Minibinder variants against a Dermacoccus DUF4259 domain-containing protein

The binder covers an acidic surface of the target, where aspartates on a helix lie beside loops bearing a tryptophan, a proline and an alanine. It is a 94-residue minibinder that meets this surface with its first and third helices.

Target sequence: MNTQGVEVGGSGGTEEWGMQPAHPSFAAHFTDPMYNDPADEWAPFGSDEAADVLAEWEERRDALTSSTRLRDMYDSEKDWQESVSEIGTSPLDTDDEATWVVARAFTLLRLTGQIDDEGKAVALRGLDRLLQETDNAREYVQQKRDLESWRNPTE

Starting binder: QEESRSEREERRARRRVRERRALMRARAEVIRRNGDEELARRLEELVRRYIEVERRYDRLLRHHHHGDDEEAEELYDQLRALFREAWELLKEAQ

Predicted structure:
Amino acid sequence: MNTQGVEVGGSGGTEEWGMQPAHPSFAAHFTDPMYNDPADEWAPFGSDEAADVLAEWEERRDALTSSTRLRDMYDSEKDWQESVSEIGTSPLDTDDEATWVVARAFTLLRLTGQIDDEGKAVALRGLDRLLQETDNAREYVQQKRDLESWRNPTE
Amino acid sequence: QEESRSEREERRARRRVRERRALMRARAEVIRRNGDEELARRLEELVRRYIEVERRYDRLLRHHHHGDDEEAEELYDQLRALFREAWELLKEAQ
Repeated sequence: MNTQGVEVGGSGGTEEWGMQPAHPSFAAHFTDPMYNDPADEWAPFGSDEAADVLAEWEERRDALTSSTRLRDMYDSEKDWQESVSEIGTSPLDTDDEATWVVARAFTLLRLTGQIDDEGKAVALRGLDRLLQETDNAREYVQQKRDLESWRNPTE
Repeated sequence: QEESRSEREERRARRRVRERRALMRARAEVIRRNGDEELARRLEELVRRYIEVERRYDRLLRHHHHGDDEEAEELYDQLRALFREAWELLKEAQ
């Protein structure tokens, strides 16, 4: 509860696997152990792509606010629009934009405790592609359920 | 602007490789301190194998930076597999 602004090393050093502490609202809702699993490629922070996205935004965490939208995590509006339009367009067994969109969405949630309605909808589309790709892997089923039930704290 | 996309991806990959090694070592140390010698030995063996592959990966990148992507990718896949194996070992022991 009062942990958000506290930079005391003792309380903030729980990332045994190299991740900064999650926003309290994220941690309270996204409780499956996979949300802190650094090695499961289907876990939200365990793939190479997700690890890179999380690391990038942890380095720039002070640029994130409670108003940051998923699209703001892209280099430009054009990159955002292209990424969204390309979700699910790659052949199965190849890299798809769904991986990157979902990684950014969970990073946004982890670091800010919120996600915009459009970002949530796009991330759910990404998860649908990842479910198709993995024949409904347990990790993505859980991610979809948790994201569908997510509500921003100020709503 | 000075760093190409390829150079940025390589820098991030090397970062991941180093961080994952450090994490595995830290976990092995905790487990040994907790008295589980067999689990600690198994994890330490994975770390030793990881370091050997990491050494080859680093050597390859130093000498073949100009696009021998297939060999580098194979070594990286081995590193990722060893990291996953270590994590699966930890999950089984919890």

All structures and binding effects here are computed, and only experiments could confirm them. Every swap is in the binder, and each mutant is made from the best design so far, initially the starting binder.

1. R12Q+F83W. R12, on helix 1, rests against target D52, while F83, on helix 3, lies over target W17, P38 and A39. For this mutant, we'd expect binding to be on par with the starting binder's. Both new residues keep those contacts, and W83 adds a hydrogen bond to the P38 backbone, but binder R27 slips off W17. Gain and loss may cancel, and neither swap is kept.

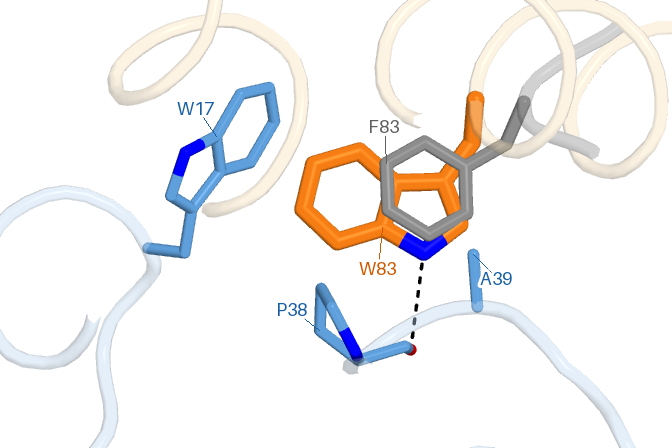
F83W beside target W17, P38 and A39, with the old side chain gray, the new one orange and target residues blue. Here and below, any dashes link polar atoms that lie close in one sampled model; a bond that most other predictions lack is treated as absent in the text.

2. R16I+R84F. R16, on helix 1, forms salt bridges with target D48 and D52, and R84, on helix 3, touches target D40. Carrying both swaps, the binder is predicted to be severely impaired in binding. It cannot be placed reliably on the target. Replacing positive charges with hydrophobic groups probably suits these aspartates poorly.

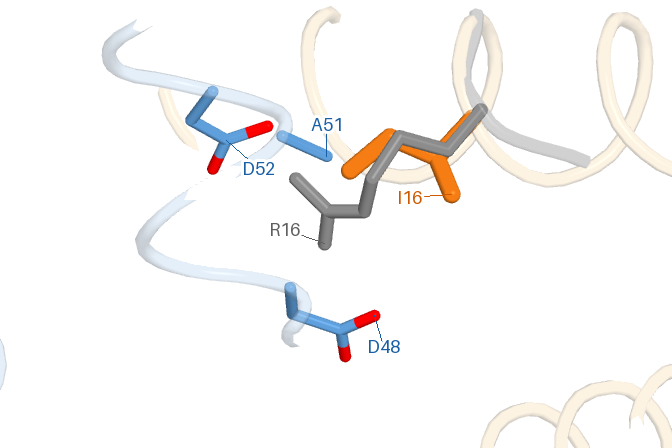
R16I overlaid on the earlier pose, near target D48, A51 and D52.

3. R16W+F83I. These swaps replace the arginine bridging target D48 and D52 and the ring covering target W17, P38 and A39. With the starting binder as the baseline, they sharply lower predicted affinity. No dependable binding mode emerges. Tryptophan lacks the charge and isoleucine the flat face, so either could contribute.

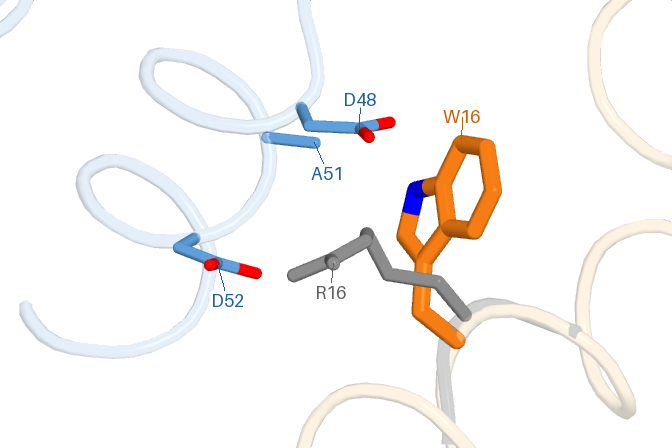
R16W overlaid on the earlier pose, near target D48, A51 and D52.

4. R16K. Only the arginine paired with target D48 and D52 changes. We'd expect binding to be much weaker than the starting binder's. The model finds no convincing placement, although the charge is preserved. Lysine is shorter and lacks the broad, hydrogen-bonding guanidinium group, which is probably needed to span both aspartates.

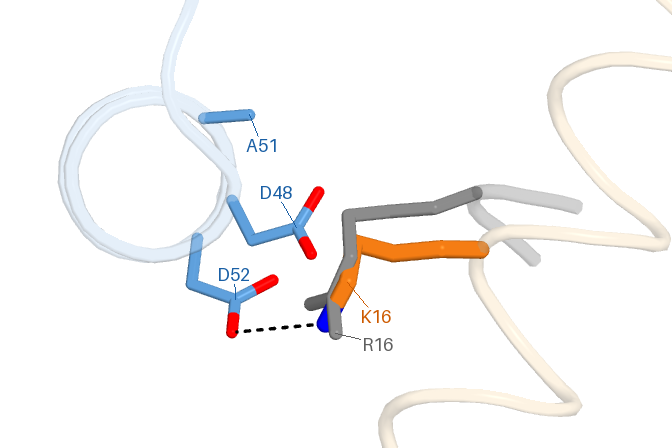
R16K near target D48, A51 and D52.

5. R16L+F83L. Leucine replaces both R16, at target D48 and D52, and F83, at target W17, P38 and A39. The binder is predicted to be greatly impaired relative to the starting design. Its position is uncertain. Losing the R16 salt bridges could suffice, so this says little about L83.

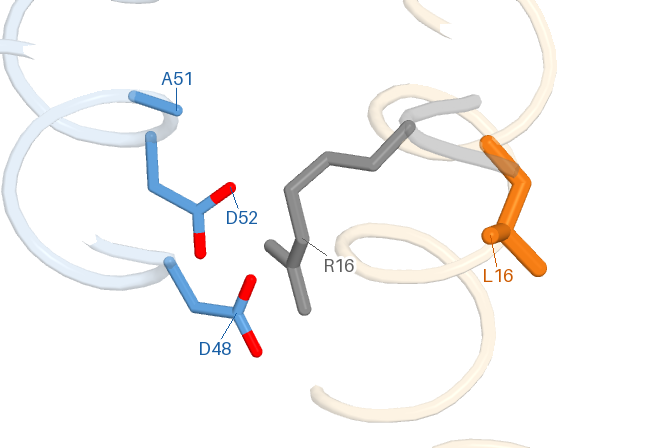
R16L overlaid on the earlier pose, near target D48, A51 and D52.

6. R12D+D69S. R12 leans on target D52, whereas D69, on helix 3, has no lasting contact with the target. Against the starting binder, the pair raises predicted affinity, and this becomes the best design so far. The pose shifts and binder R80 gains a salt bridge to target E41. However, D12 sits near the like-charged D52, S69 makes no stable contact, binder R27 and F83 leave target W17, and binder W87 loses its hydrogen bond to target D37. These contacts do not readily explain the gain, and neither swap can be credited alone.

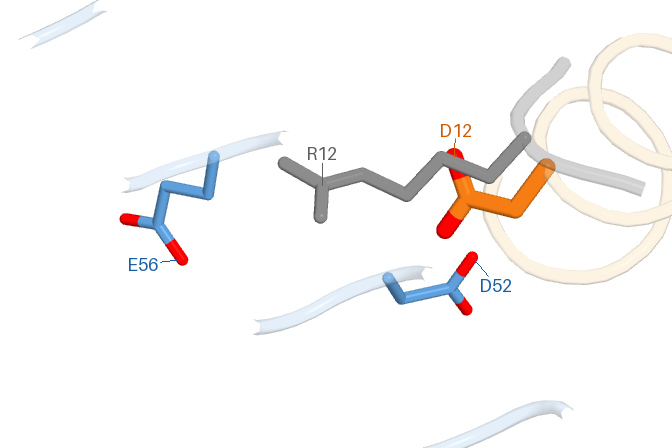
R12D near target D52 and E56.

7. A22I+R80T. A22, on helix 1, makes no regular target contact. R80, on helix 3, forms salt bridges with target E41 and D48 and hydrogen bonds to the backbone of target A39 and G46. We'd expect binding to be far weaker than that of the best design so far. No reliable complex is found. Threonine is likely too short to maintain this network, though I22 may also contribute.

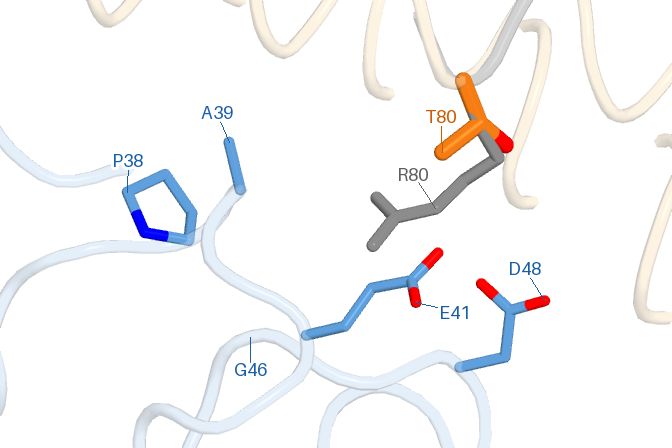
R80T overlaid on the earlier pose, near target P38, A39, E41, G46 and D48.

8. R16L+E19M. R16 still pairs with target D48 and D52, while its helix 1 neighbor E19 has no consistent partner on the target. Carrying these swaps, the binder is heavily impaired in modelled binding. It adopts a different pose, in which neither new residue holds a contact. Without R16, helix 1 seems to lose its anchor.

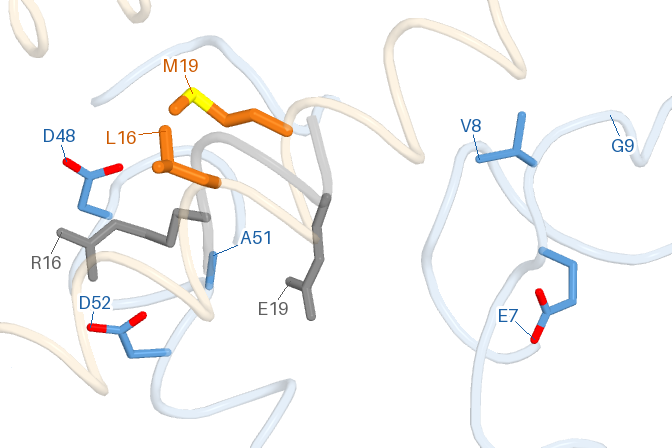
R16L+E19M with target E7, V8, G9, D48, A51 and D52.

9. R16K+E19N. R16 again starts at target D48 and D52, and E19 without a stable contact. Relative to the best design so far, the swaps steeply lower predicted affinity. The binder has no well-defined placement. As in mutant 4, lysine appears unable to stand in for arginine, and N19 brings no rescue.

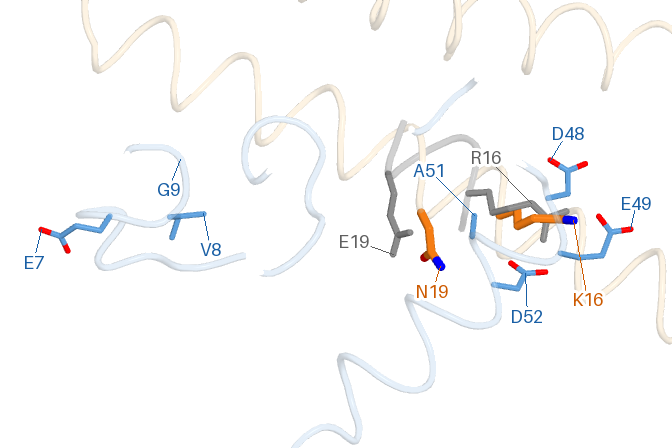
R16K+E19N with target E7, V8, G9, D48, E49, A51 and D52.

10. R21V+R80K. R21, on helix 1, does not engage the target steadily, while R80 links target E41, D48 and the backbone of A39 and G46. We'd expect this mutant to bind much more weakly than the best design so far. The pose shifts, V21 finds no partner, and K80 keeps only the E41 salt bridge. Charge alone apparently cannot sustain the network, although an effect of V21 is not excluded.

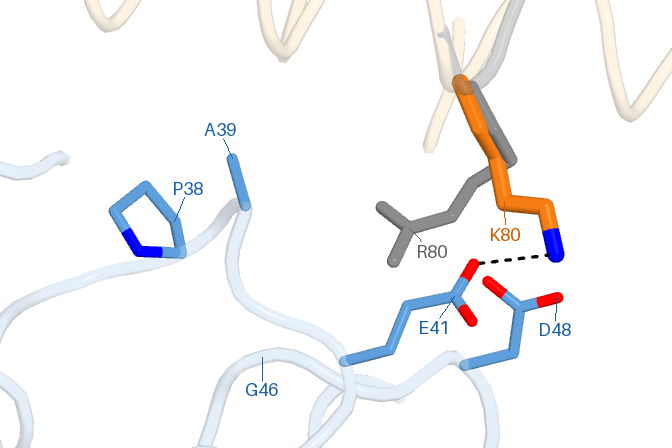
R80K near target P38, A39, E41, G46 and D48.

11. D12R+R27W. D12 lies close to the like-charged target D52, and R27, farther along helix 1, touches target E16. Carrying both swaps, the binder is improved in predicted binding and becomes the best design so far, retaining S69. In a shifted pose, the restored R12 rests on D52 and W27 settles against target W17 and P38. Binder V30 also reaches W17, and binder W87 regains its hydrogen bond to target D37. Added nonpolar packing and relief of repulsion are both plausible causes.

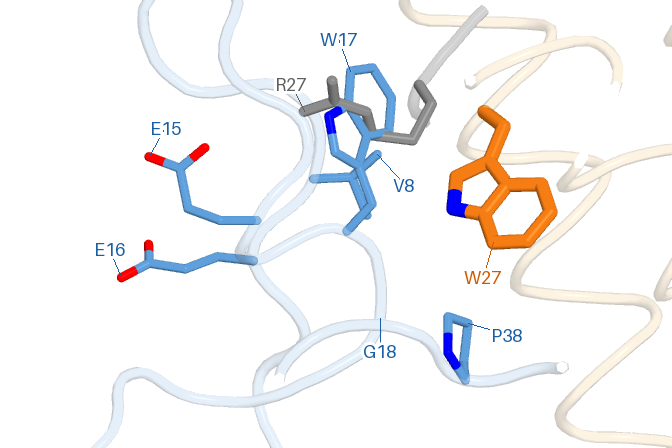
R27W among target V8, E15, E16, W17, G18 and P38.

12. K91M. K91, near the end of helix 3, forms a salt bridge with target D37. With the best design so far as the baseline, K91M raises predicted affinity and is carried forward. M91 gives up the salt bridge and lies against target W17. Covering that ring with a flexible, nonpolar side chain is probably worth more than a charge pair at the interface edge.

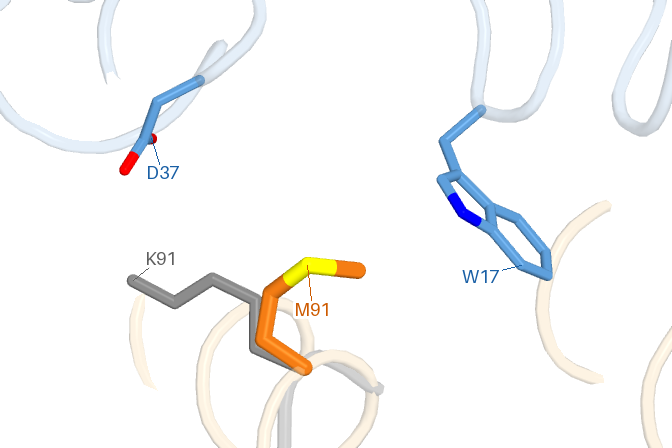
K91M beside target W17 and D37.

13. R16W. R16 retains its salt bridges to target D48 and D52 in the current design. For the R16W variant, we'd expect binding to be far weaker. W16 touches D48 but cannot pair with its charge, and the pose shifts. Binder R20 loses its salt bridge to D48, binder Y76 its packing there, and binder W27 a hydrogen bond to the target W17 backbone. The bulky, neutral ring seems to unsettle the wider interface.

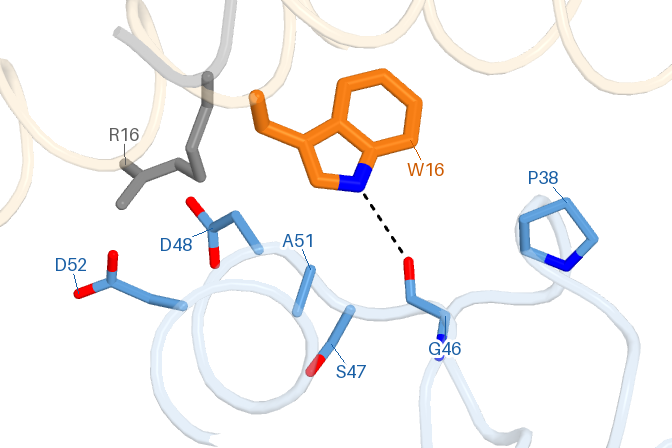
R16W among target P38, G46, S47, D48, A51 and D52.

14. R16W+E74R. R16 bridges target D48 and D52, and E74, on helix 3, has no persistent target contact. The binder is predicted to be badly impaired compared with the best design so far. W16 touches D48 and hydrogen bonds to the target G46 backbone, but the pose shifts and the same R20 and Y76 contacts are lost. R74 engages nothing steadily, so adding positive charge elsewhere apparently does not compensate.

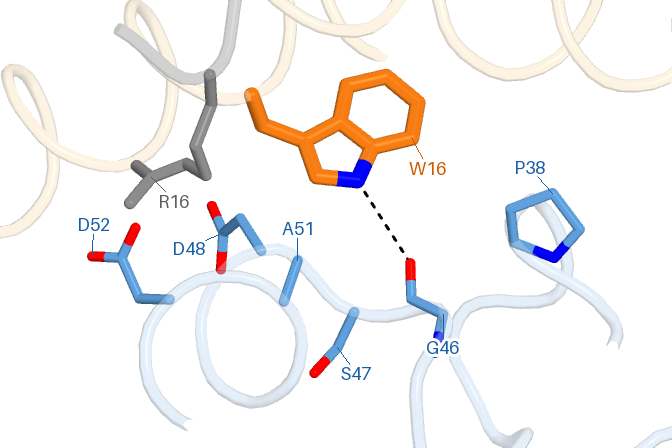
R16W in this double mutant, among target P38, G46, S47, D48, A51 and D52.

15. R16E+F83E. R16 faces target D48 and D52, and F83 now covers target P38 and A39. Against the best design so far, these swaps drastically lower predicted affinity. No trustworthy pose results. E16 would likely repel the aspartates, while E83 would put a charge against nonpolar residues.

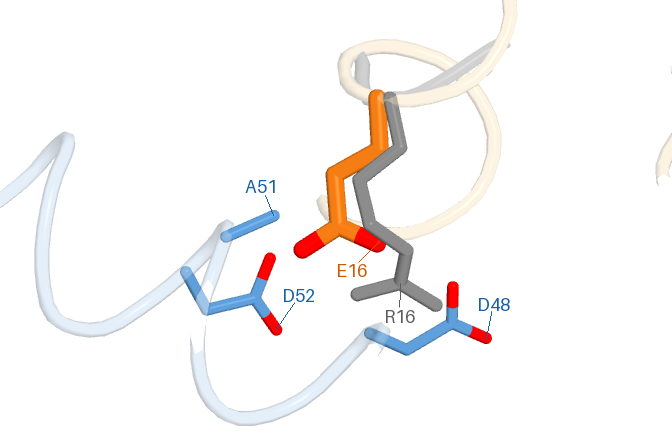
R16E overlaid on the earlier pose, near target D48, A51 and D52.

16. R12E+W87A. R12 contacts target D52. W87, on helix 3, spreads over target W17, D37, P38 and A39 and hydrogen bonds to D37. We'd expect binding to be much weaker than that of the best design so far. The complex cannot be modelled with confidence. Since mutant 6 tolerated an acid at position 12, losing the large tryptophan surface is the likelier cause.

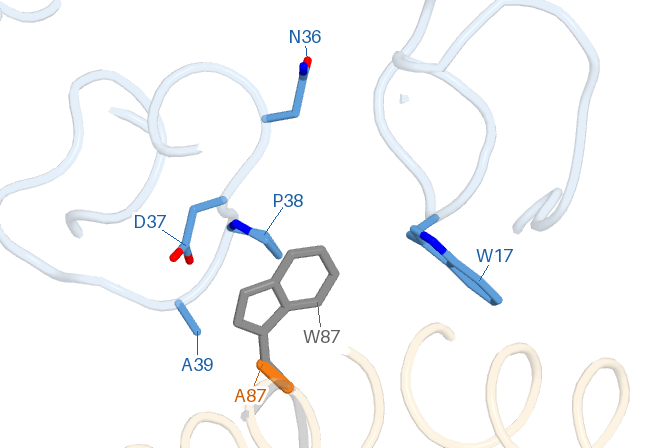
W87A overlaid on the earlier pose, near target W17, N36, D37, P38 and A39.

The best design overall is mutant 12, which differs from the start by R27W+D69S+K91M. It is predicted to bind far better than the starting binder, with a confidently modelled interface.

Final binder: QEESRSEREERRARRRVRERRALMRAWAEVIRRNGDEELARRLEELVRRYIEVERRYDRLLRHHHHGDSEEAEELYDQLRALFREAWELLMEAQ

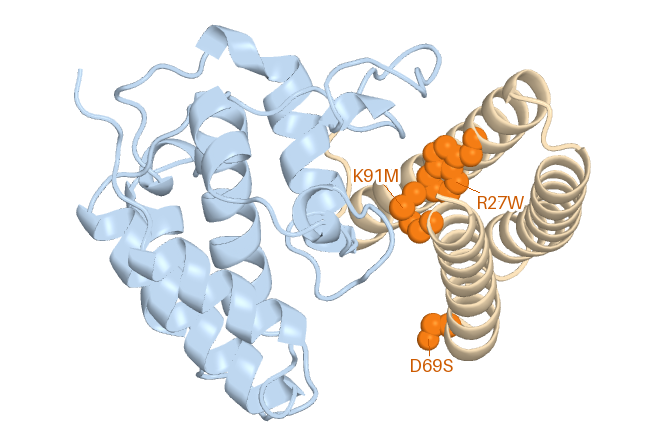
The final complex, with the target pale blue, the binder pale orange and side chains that differ from the start as orange spheres.

The predictions favor arginines at the target's acidic patch. Binder R16 spans target D48 and D52, and even lysine cannot replace it. Binder R80 joins D48 to the target backbone at A39 and G46, and also appears to need arginine, though it was only changed alongside other swaps. Binder R20 and Y76 complete the contacts around D48, while position 12 is more tolerant.

Around target W17, P38 and A39, the predictions favor aromatic and nonpolar side chains: binder W27, F83 and W87, with V30, L90 and M91 helping to cover W17. At position 91, methionine packing is preferred to a lysine salt bridge. They argue against any tested replacement of R16 and, less directly, against shortening R80, placing an acid at position 83 or removing the ring of W87.